# Substitutions in a nanobody against an Hpt domain

The target is an Hpt domain-containing protein from Bacillales, or possibly one domain of it. The site is mostly helical, mixing hydrophobic and polar side chains beside an acidic loop.

Target sequence: MKNNQHLIDEETVASIKALDEDGEGLFAGLIGMFKTDTPPRLEALRLALDSSDSASIAGIAHSLKSGSLSIGAGYFASLCASIEQQARRGDLTSSRSLDSLLASVFTDTCRALEQRME

Starting nanobody: QVQLVESGGGLVQPGGSLRLSCAASGFPLRLFPSGWFRQDPGKEREFVAALSPLKGETAYADSVKGRFTISRDNAKNTLYLQMNNPKPEDTAVYYCARGDNIFNVGDPDDFYYWGQGTQVTVSS

Predicted complex (target, then binder):
């Protein structure tokens, strides 16, 4: 079993499942949209970093953070929060360093979320 | 591809009614927060109404409570805003939006997908 406990906020996942009283697939649907929404946002973030557009970097990172927190992707969200904060302070070197991790963490996060679908 | 397309805007007399529609594609409306916002030129977008995922609990801006009704048709994947008794101050471009925060549906900062908008003009 892969050690992915640090990737997922289990309390958030439990709250999502509790909202879905009739078993209508809320968590699975949110995972599907996370998998669909995130790659374009990651590409937009990379392009904003390439152009050193601090306002766009902060805005895109904020959107990634918000969507990730909502599904329980706590670690991915924390990386996005750090990028957002660094960009608002003008520290784009640190933001680029964290951006390099996002694709692999995203992949691991999706796998961890899927394991929690039961 | 997530898309939201508004329709049904136009000119309406005070005291009349108008129904806006928002056809959603690329995601099921039922599983995400969805809502209506409006914007006057030169101002920030203003919250109008939202629906929660699944149960469809509603939230309304105080300025429209009792006059506007938000609803959705899950089979058509379409969101509606019924505007009864509109006033001249309701004149604006109306936007349909999908949010990501299923625990707080009324915050415009949590809405990341938007339609192109439909103009509603209430004659004075």
């Amino acid at each position: 079993m892969k050690n992915n406990q640090h990737l997922i906020d289990e309390e958030t996942v439990a709250s999502i499942k509790a909202l879905d009283e009739d078993g209508e697939g809320l968590f699975a649907g949110l995972i599907g949209m996370f998998k669909t929404d995130t790659p374009p946002r990651l590409e937009a973030l990379r392009l904003a970093l390439d152009s050193s557009d601090s306002a766009s970097i902060a805005g895109i990172a904020h959107s990634l953070k918000s969507g990730s927190l909502s599904i329980g992707a706590g670690y991915f969200a924390s990386l996005c929060a750090s990028i957002e904060q660094q960009a608002r302070r003008g520290d784009l070197t640190s933001s680029r360093s964290l951006d390099s991790l996002l694709a692999s963490v995203f992949t691991d996060t999706c796998r961890a979320l899927e394991q929690r679908m039961e | 591809q997530v898309q939201l397309v508004e329709s049904g805007g136009g000119l309406v007399q005070p005291g009349g009614s108008l129904r806006l529609s928002c056809a959603a594609s690329g995601f099921p409306l039922r599983l995400f927060p969805s809502g209506w916002f409006r914007q006057d030129p030169g101002k920030e977008r203003e919250f109008v109404a939202a629906l929660s995922p699944l149960k469809g609990e509603t939230a309304y801006a105080d300025s429209v409570k009792g006059r506007f009704t938000i609803s959705r048709d899950n089979a058509k994947n379409t969101l509606y805003l019924q505007m009864n008794n509109p006033k001249p101050e309701d004149t604006a471009v109306y936007y349909c939006a999908r949010g990501d925060n299923i625990f707080n549906v009324g915050d415009p900062d949590d809405f990341y997908y938007w339609g192109q908008g439909t103009q509603v003009t209430v004659s004075s």

Numbering runs sequentially along each chain, not by an antibody scheme. Every structure and effect on binding here comes from computation, not experiment. Each candidate is made from, and compared with, the best design so far, called the incumbent.

## p.Asp109Glu

Q: Suppose p.Asp109Glu is introduced into the binder. What happens to predicted binding?

A: Probably little, and the incumbent stays. In CDR3, Asp109 only grazes target His62, and the longer glutamate finds no lasting partner.

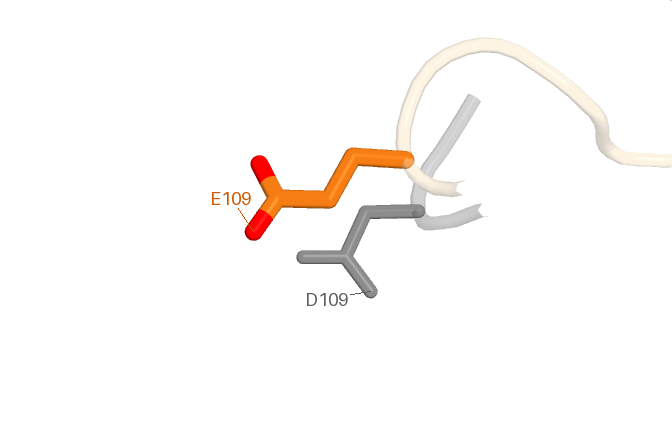
Close-up of p.Asp109Glu, old side chain gray and new orange, with no target residue (otherwise blue) near enough to draw. Only one of the repeated predictions is pictured each time, with dashes for its possible hydrogen bonds; the description keeps to bonds found in a majority of the models.

## p.Leu31Met + p.Leu54Thr

Q: True or false: p.Leu31Met + p.Leu54Thr costs the binder some binding.

A: True; predicted binding drops, so the incumbent stays. Leu31 in CDR1 and Leu54 in CDR2 both rest against target Leu26, and Leu54 also meets target Asp20. Flexible methionine and small, polar threonine may cover this patch less well, but the candidate cannot be placed reliably.

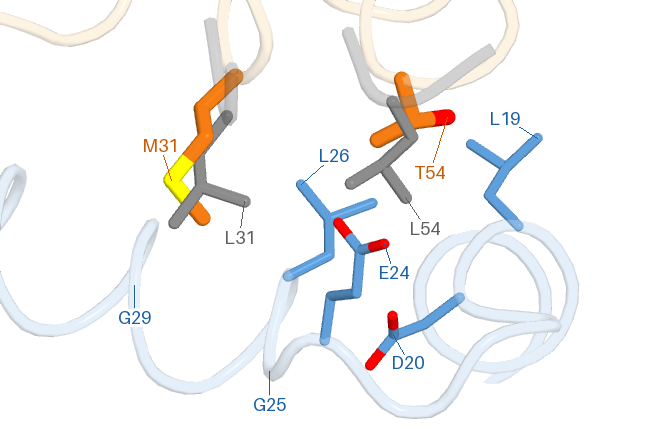
p.Leu31Met + p.Leu54Thr near target Asp20, Glu24 and Leu26.

## p.Lys55Gly

Q: Is the interaction likely to be reinforced by p.Lys55Gly?

A: No, it is predicted to be undermined, and lysine stays. Lys55 in CDR2 forms a salt bridge with target Glu21, which glycine cannot do. Losing that pairing is a plausible cause, though the candidate's binding geometry is uncertain.

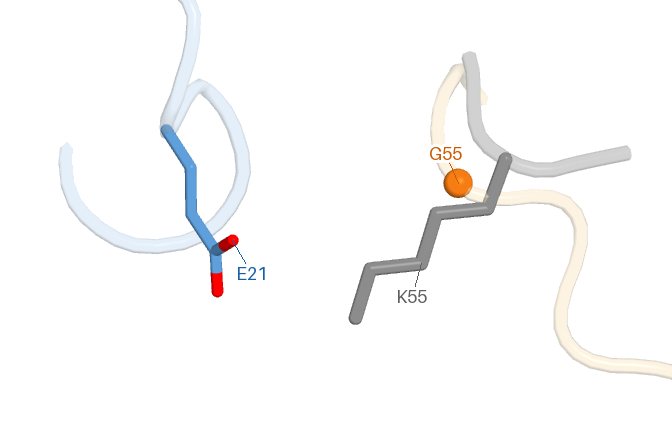
p.Lys55Gly beside target Glu21.

## p.Gly26Arg + p.Tyr113Asn

Q: I need a binder at least as good as the incumbent. Does p.Gly26Arg + p.Tyr113Asn clear that bar?

A: Yes, it is predicted to match the incumbent, without replacing it. CDR1 position 26 skims target Met33 either way. In CDR3, Tyr113 lies against target Asp37 and hydrogen-bonds to it, whereas asparagine merely brushes target Arg41. The tyrosine's contacts seem dispensable, unless Arg26 compensates.

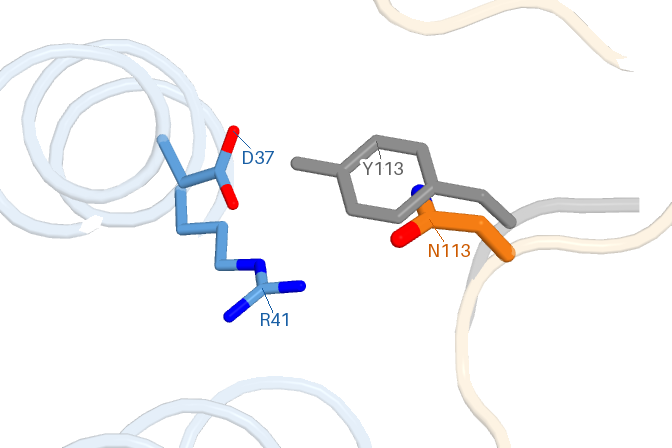
p.Tyr113Asn with target Asp37 and Arg41.

## p.Leu31Ile + p.Leu54Gly

Q: Is p.Leu31Ile + p.Leu54Gly preferred over the incumbent for engaging the target?

A: No, the incumbent is predicted to bind better and stays. Of the two binder leucines against target Leu26, one changes its branching and the other loses its side chain. Poorer hydrophobic packing is a reasonable guess, with no dependable model to confirm it.

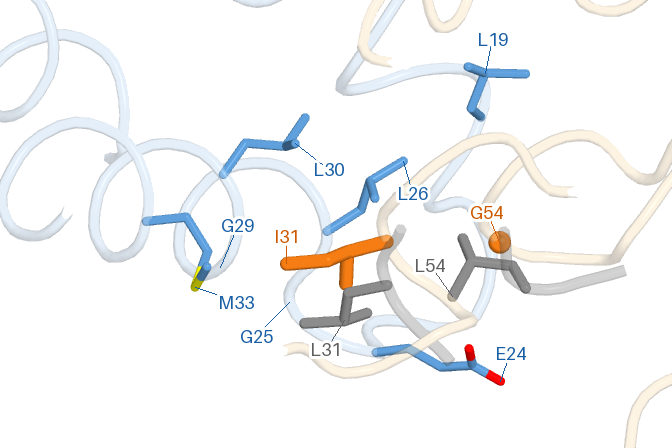
p.Leu31Ile + p.Leu54Gly near target Leu19, Leu26 and Leu30.

## p.Phe32Ala + p.Pro108Ile

Q: After p.Phe32Ala + p.Pro108Ile, does the nanobody bind more or less avidly?

A: More avidly, by prediction, and this becomes the incumbent. Phe32 in CDR1 contacts target Leu30 and Met33; alanine keeps only the latter. Binder Arg30 gains a hydrogen bond to the backbone of target Glu24, while CDR3 position 108 has no stable contact either way. Less bulk may let CDR1 settle better, but neither substitution can be credited alone.

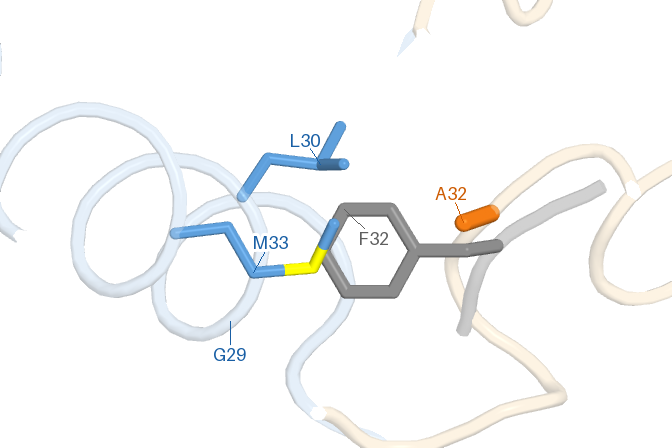
p.Phe32Ala with target Gly29, Leu30 and Met33.

## p.Asn101Tyr + p.Tyr112Leu

Q: Suppose the binder receives p.Asn101Tyr + p.Tyr112Leu. What happens to binding?

A: It is expected to weaken, so neither CDR3 substitution is kept. Asn101 grazes target Ser66 and Ser70, while tyrosine packs against and hydrogen-bonds to that Ser66. Leu112 contacts target Arg41, giving up Tyr112's hydrogen bond to target His62 and its packing along His62, Ser63 and Ser66. Binder Arg30 and Tyr113 each lose a hydrogen bond too, so the losses may outweigh the gains.

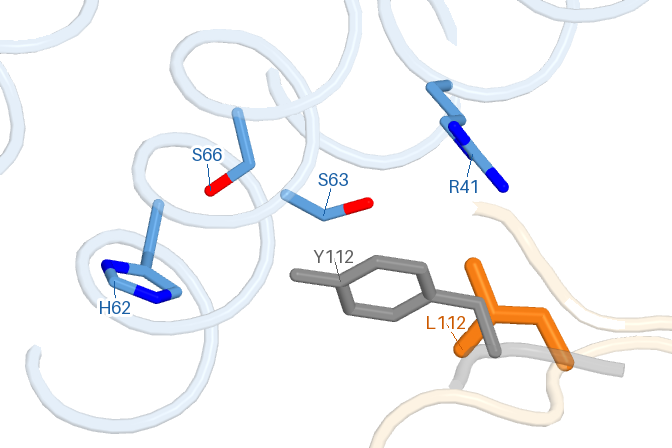
p.Tyr112Leu with target Arg41, His62, Ser63 and Ser66.

## p.Phe111Tyr

Q: True or false: p.Phe111Tyr sacrifices some binding.

A: False; it gains predicted binding and becomes the incumbent. Neither ring at this CDR3 position steadily touches the target, and binder Leu31 loses contact with target Gly29. The contacts do not explain the gain.

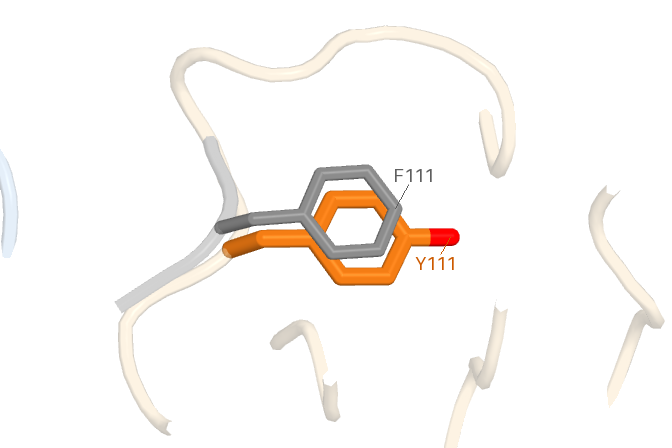
p.Phe111Tyr, with no target residue near enough to draw.

## p.Asp109Glu

Q: Is p.Asp109Glu likely to reinforce the present incumbent's interaction?

A: No, predicted binding is left much as it is, and the incumbent stays. Both acidic side chains only skim target His62.

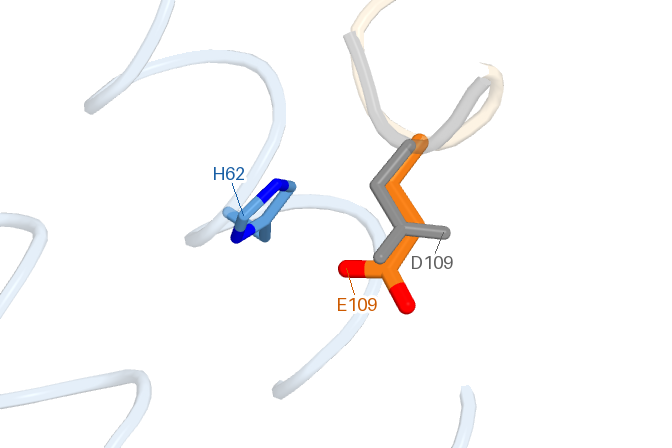
p.Asp109Glu beside target His62.

## p.Ala32Gly + p.Leu54Tyr

Q: Is p.Ala32Gly + p.Leu54Tyr at least as good as the incumbent?

A: No, it is predicted to fall far short and is dropped. Glycine loses alanine's contact with target Met33. Tyr54 retains leucine's contacts with target Asp20 and Leu26, adding target Leu19 and a hydrogen bond to the backbone of target Asp22. These gains do not explain the result; a looser CDR1 or a crowded CDR2 might.

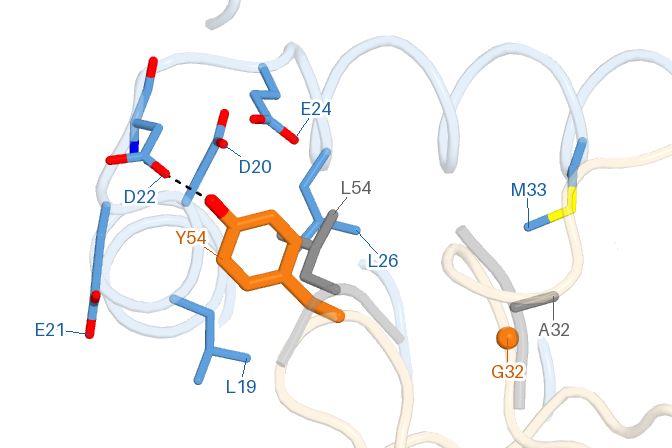
p.Ala32Gly + p.Leu54Tyr near target Leu19, Asp20, Asp22, Leu26 and Met33.

## p.Ala32Tyr

Q: Is p.Ala32Tyr preferred over the incumbent?

A: No, the incumbent has better computed binding and stays. Tyrosine keeps alanine's contact with target Met33 and reaches target Leu30, as the original phenylalanine does. This suggests that an aromatic ring is too bulky against this helix, despite touching more of it.

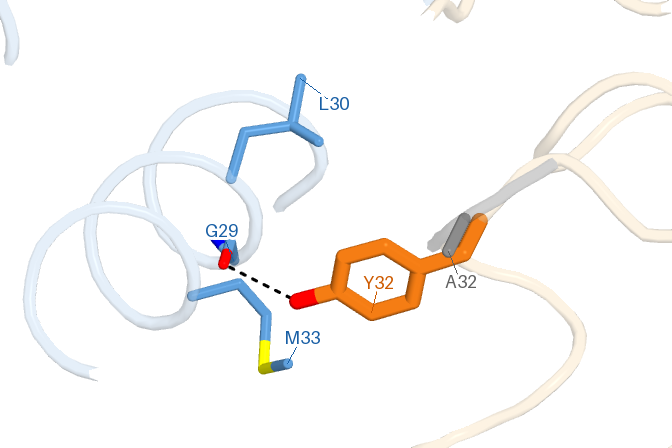
p.Ala32Tyr with target Gly29, Leu30 and Met33.

## p.Ile102Phe

Q: After p.Ile102Phe, is the target bound more or less avidly?

A: Less avidly, as modelled, so isoleucine stays. This CDR3 position keeps its contact with target Leu30 and adds packing and a backbone hydrogen bond to target Ser70. Elsewhere, binder Leu31 shifts off target Leu26, and binder Ala32 and Leu54 lose target Met33 and Asp20, respectively. The larger ring may unseat the other loops.

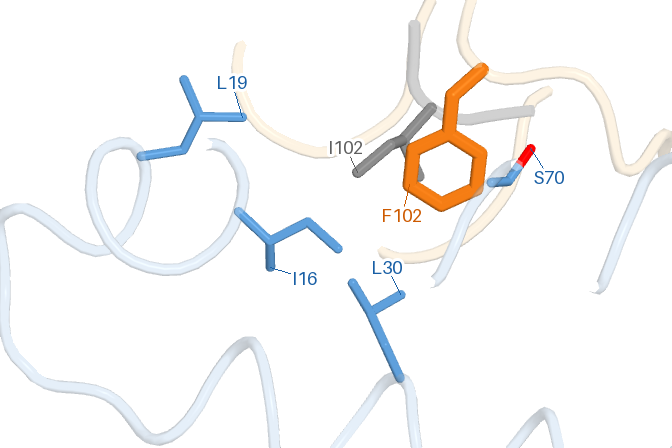
p.Ile102Phe among target Ile16, Leu19, Leu30 and Ser70.

## p.Ile102Val

Q: Suppose p.Ile102Val is introduced instead. What happens to binding?

A: Little change is predicted, and the incumbent stays. Valine retains target Leu30 and adds Leu19, while binder Phe103 trades target Ser70 for Ile16 and Leu19. This hydrophobic patch appears to accept either compact, branched side chain.

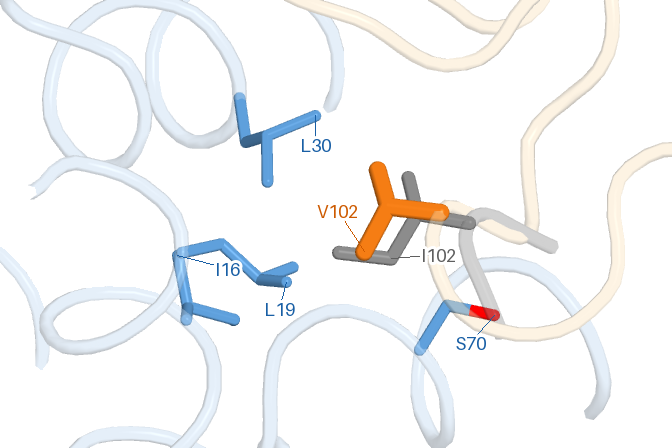
p.Ile102Val among target Ile16, Leu19, Leu30 and Ser70.

## p.Asp100Leu + p.Asn101Leu

Q: True or false: p.Asp100Leu + p.Asn101Leu costs the binder some binding.

A: True; the predicted loss is large, and the pair is dropped. Asp100 in CDR3, although near like-charged target Asp37, forms a salt bridge with target Arg41 and a backbone hydrogen bond to target Ser70. Leu100 loses both and only brushes target Ser63 and Gly67. Position 101 presses closer to target Ser70, but binder Ile102 loses target Leu30. The missing charge is a likely contributor, though it is not tested alone.

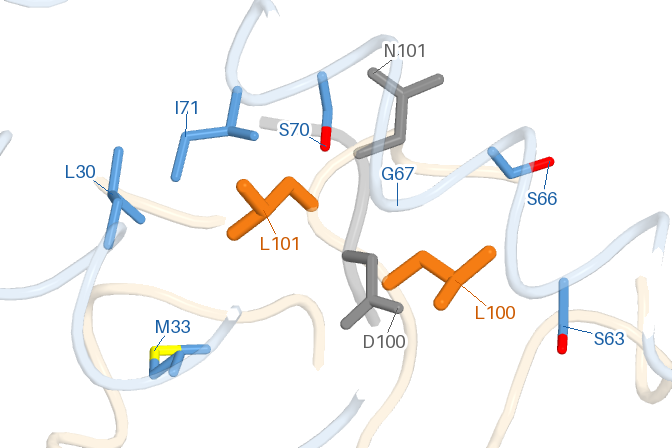
p.Asp100Leu + p.Asn101Leu near target Ser63, Ser66, Gly67 and Ser70.

## p.Asp109Glu + p.Tyr112Ala

Q: Is the interaction likely to be reinforced by p.Asp109Glu + p.Tyr112Ala?

A: Yes, reinforcement is predicted, and this becomes the incumbent. Position 109 goes from grazing target His62 to packing against it, with a backbone hydrogen bond. Ala112 gives up tyrosine's packing against target Ser63 and Ser66. Binder Asp100 now reaches that Ser66, and binder Ile102 gains a backbone hydrogen bond to target Ser70. Since p.Asp109Glu alone changes little, removing the ring may let CDR3 settle closer, perhaps with glutamate's help.

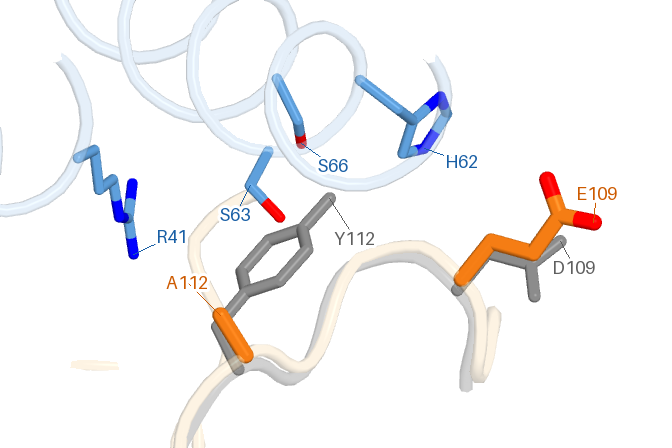
p.Asp109Glu + p.Tyr112Ala with target Arg41, His62, Ser63 and Ser66.

## p.Ser34Met

Q: I need to at least equal the incumbent. Does p.Ser34Met manage that?

A: Yes, predicted binding is about level, and the incumbent stays. Neither residue at this CDR1 position holds a target contact, though binder Phe27 replaces Ala32 against target Met33.

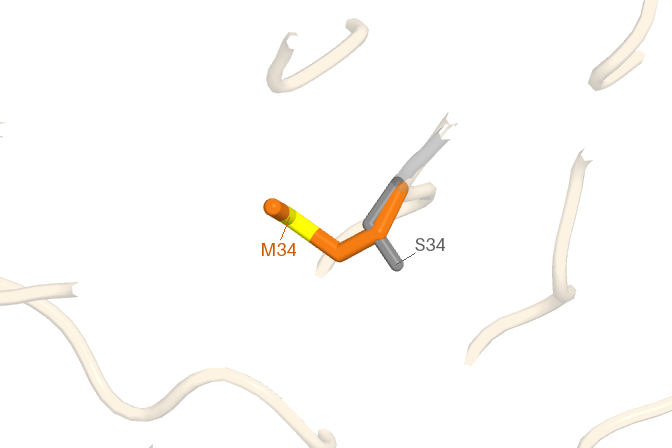
p.Ser34Met, with no target residue near enough to draw.

## The resulting design

The best design carries p.Phe32Ala + p.Pro108Ile + p.Asp109Glu + p.Phe111Tyr + p.Tyr112Ala. It is predicted to bind far better than the starting nanobody, with moderate confidence in the modelled interface.

Final sequence: QVQLVESGGGLVQPGGSLRLSCAASGFPLRLAPSGWFRQDPGKEREFVAALSPLKGETAYADSVKGRFTISRDNAKNTLYLQMNNPKPEDTAVYYCARGDNIFNVGDIEDYAYWGQGTQVTVSS

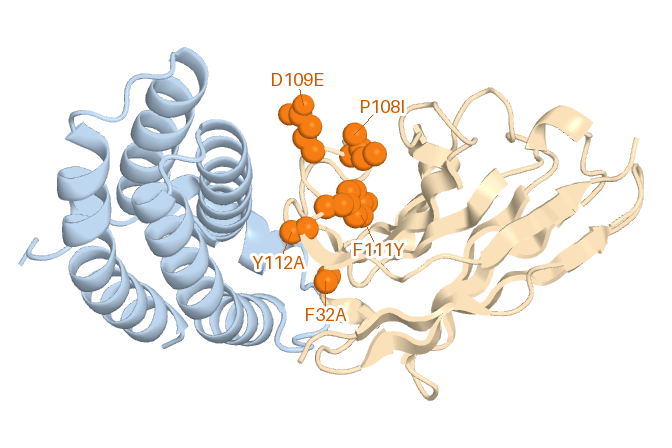
The final complex, target pale blue and binder pale orange, with side chains that differ from the start as orange spheres.

## What the target wants

The predictions favor complementary charges: binder Arg30, Lys55, Arg98 and Asp100 opposite target Glu24, Glu21, Asp37 and Arg41, respectively. They favor binder leucines at 31 and 54 against target Leu26, and isoleucine or valine at 102 against target Leu30. Binder Phe103 covers target Thr12, Ser15 and Ser70, while binder Glu109 and Asp110 hydrogen-bond to target His62.

On the binder, they also favor alanine at 32, alanine at 112 alongside Glu109, and, for unclear reasons, tyrosine at 111. They disfavor aromatic rings at 32 or 102, glycine at 55, and the paired substitutions that replace Leu54 or Asp100. Here, extra contacts from a larger side chain often fail to bring better predicted binding.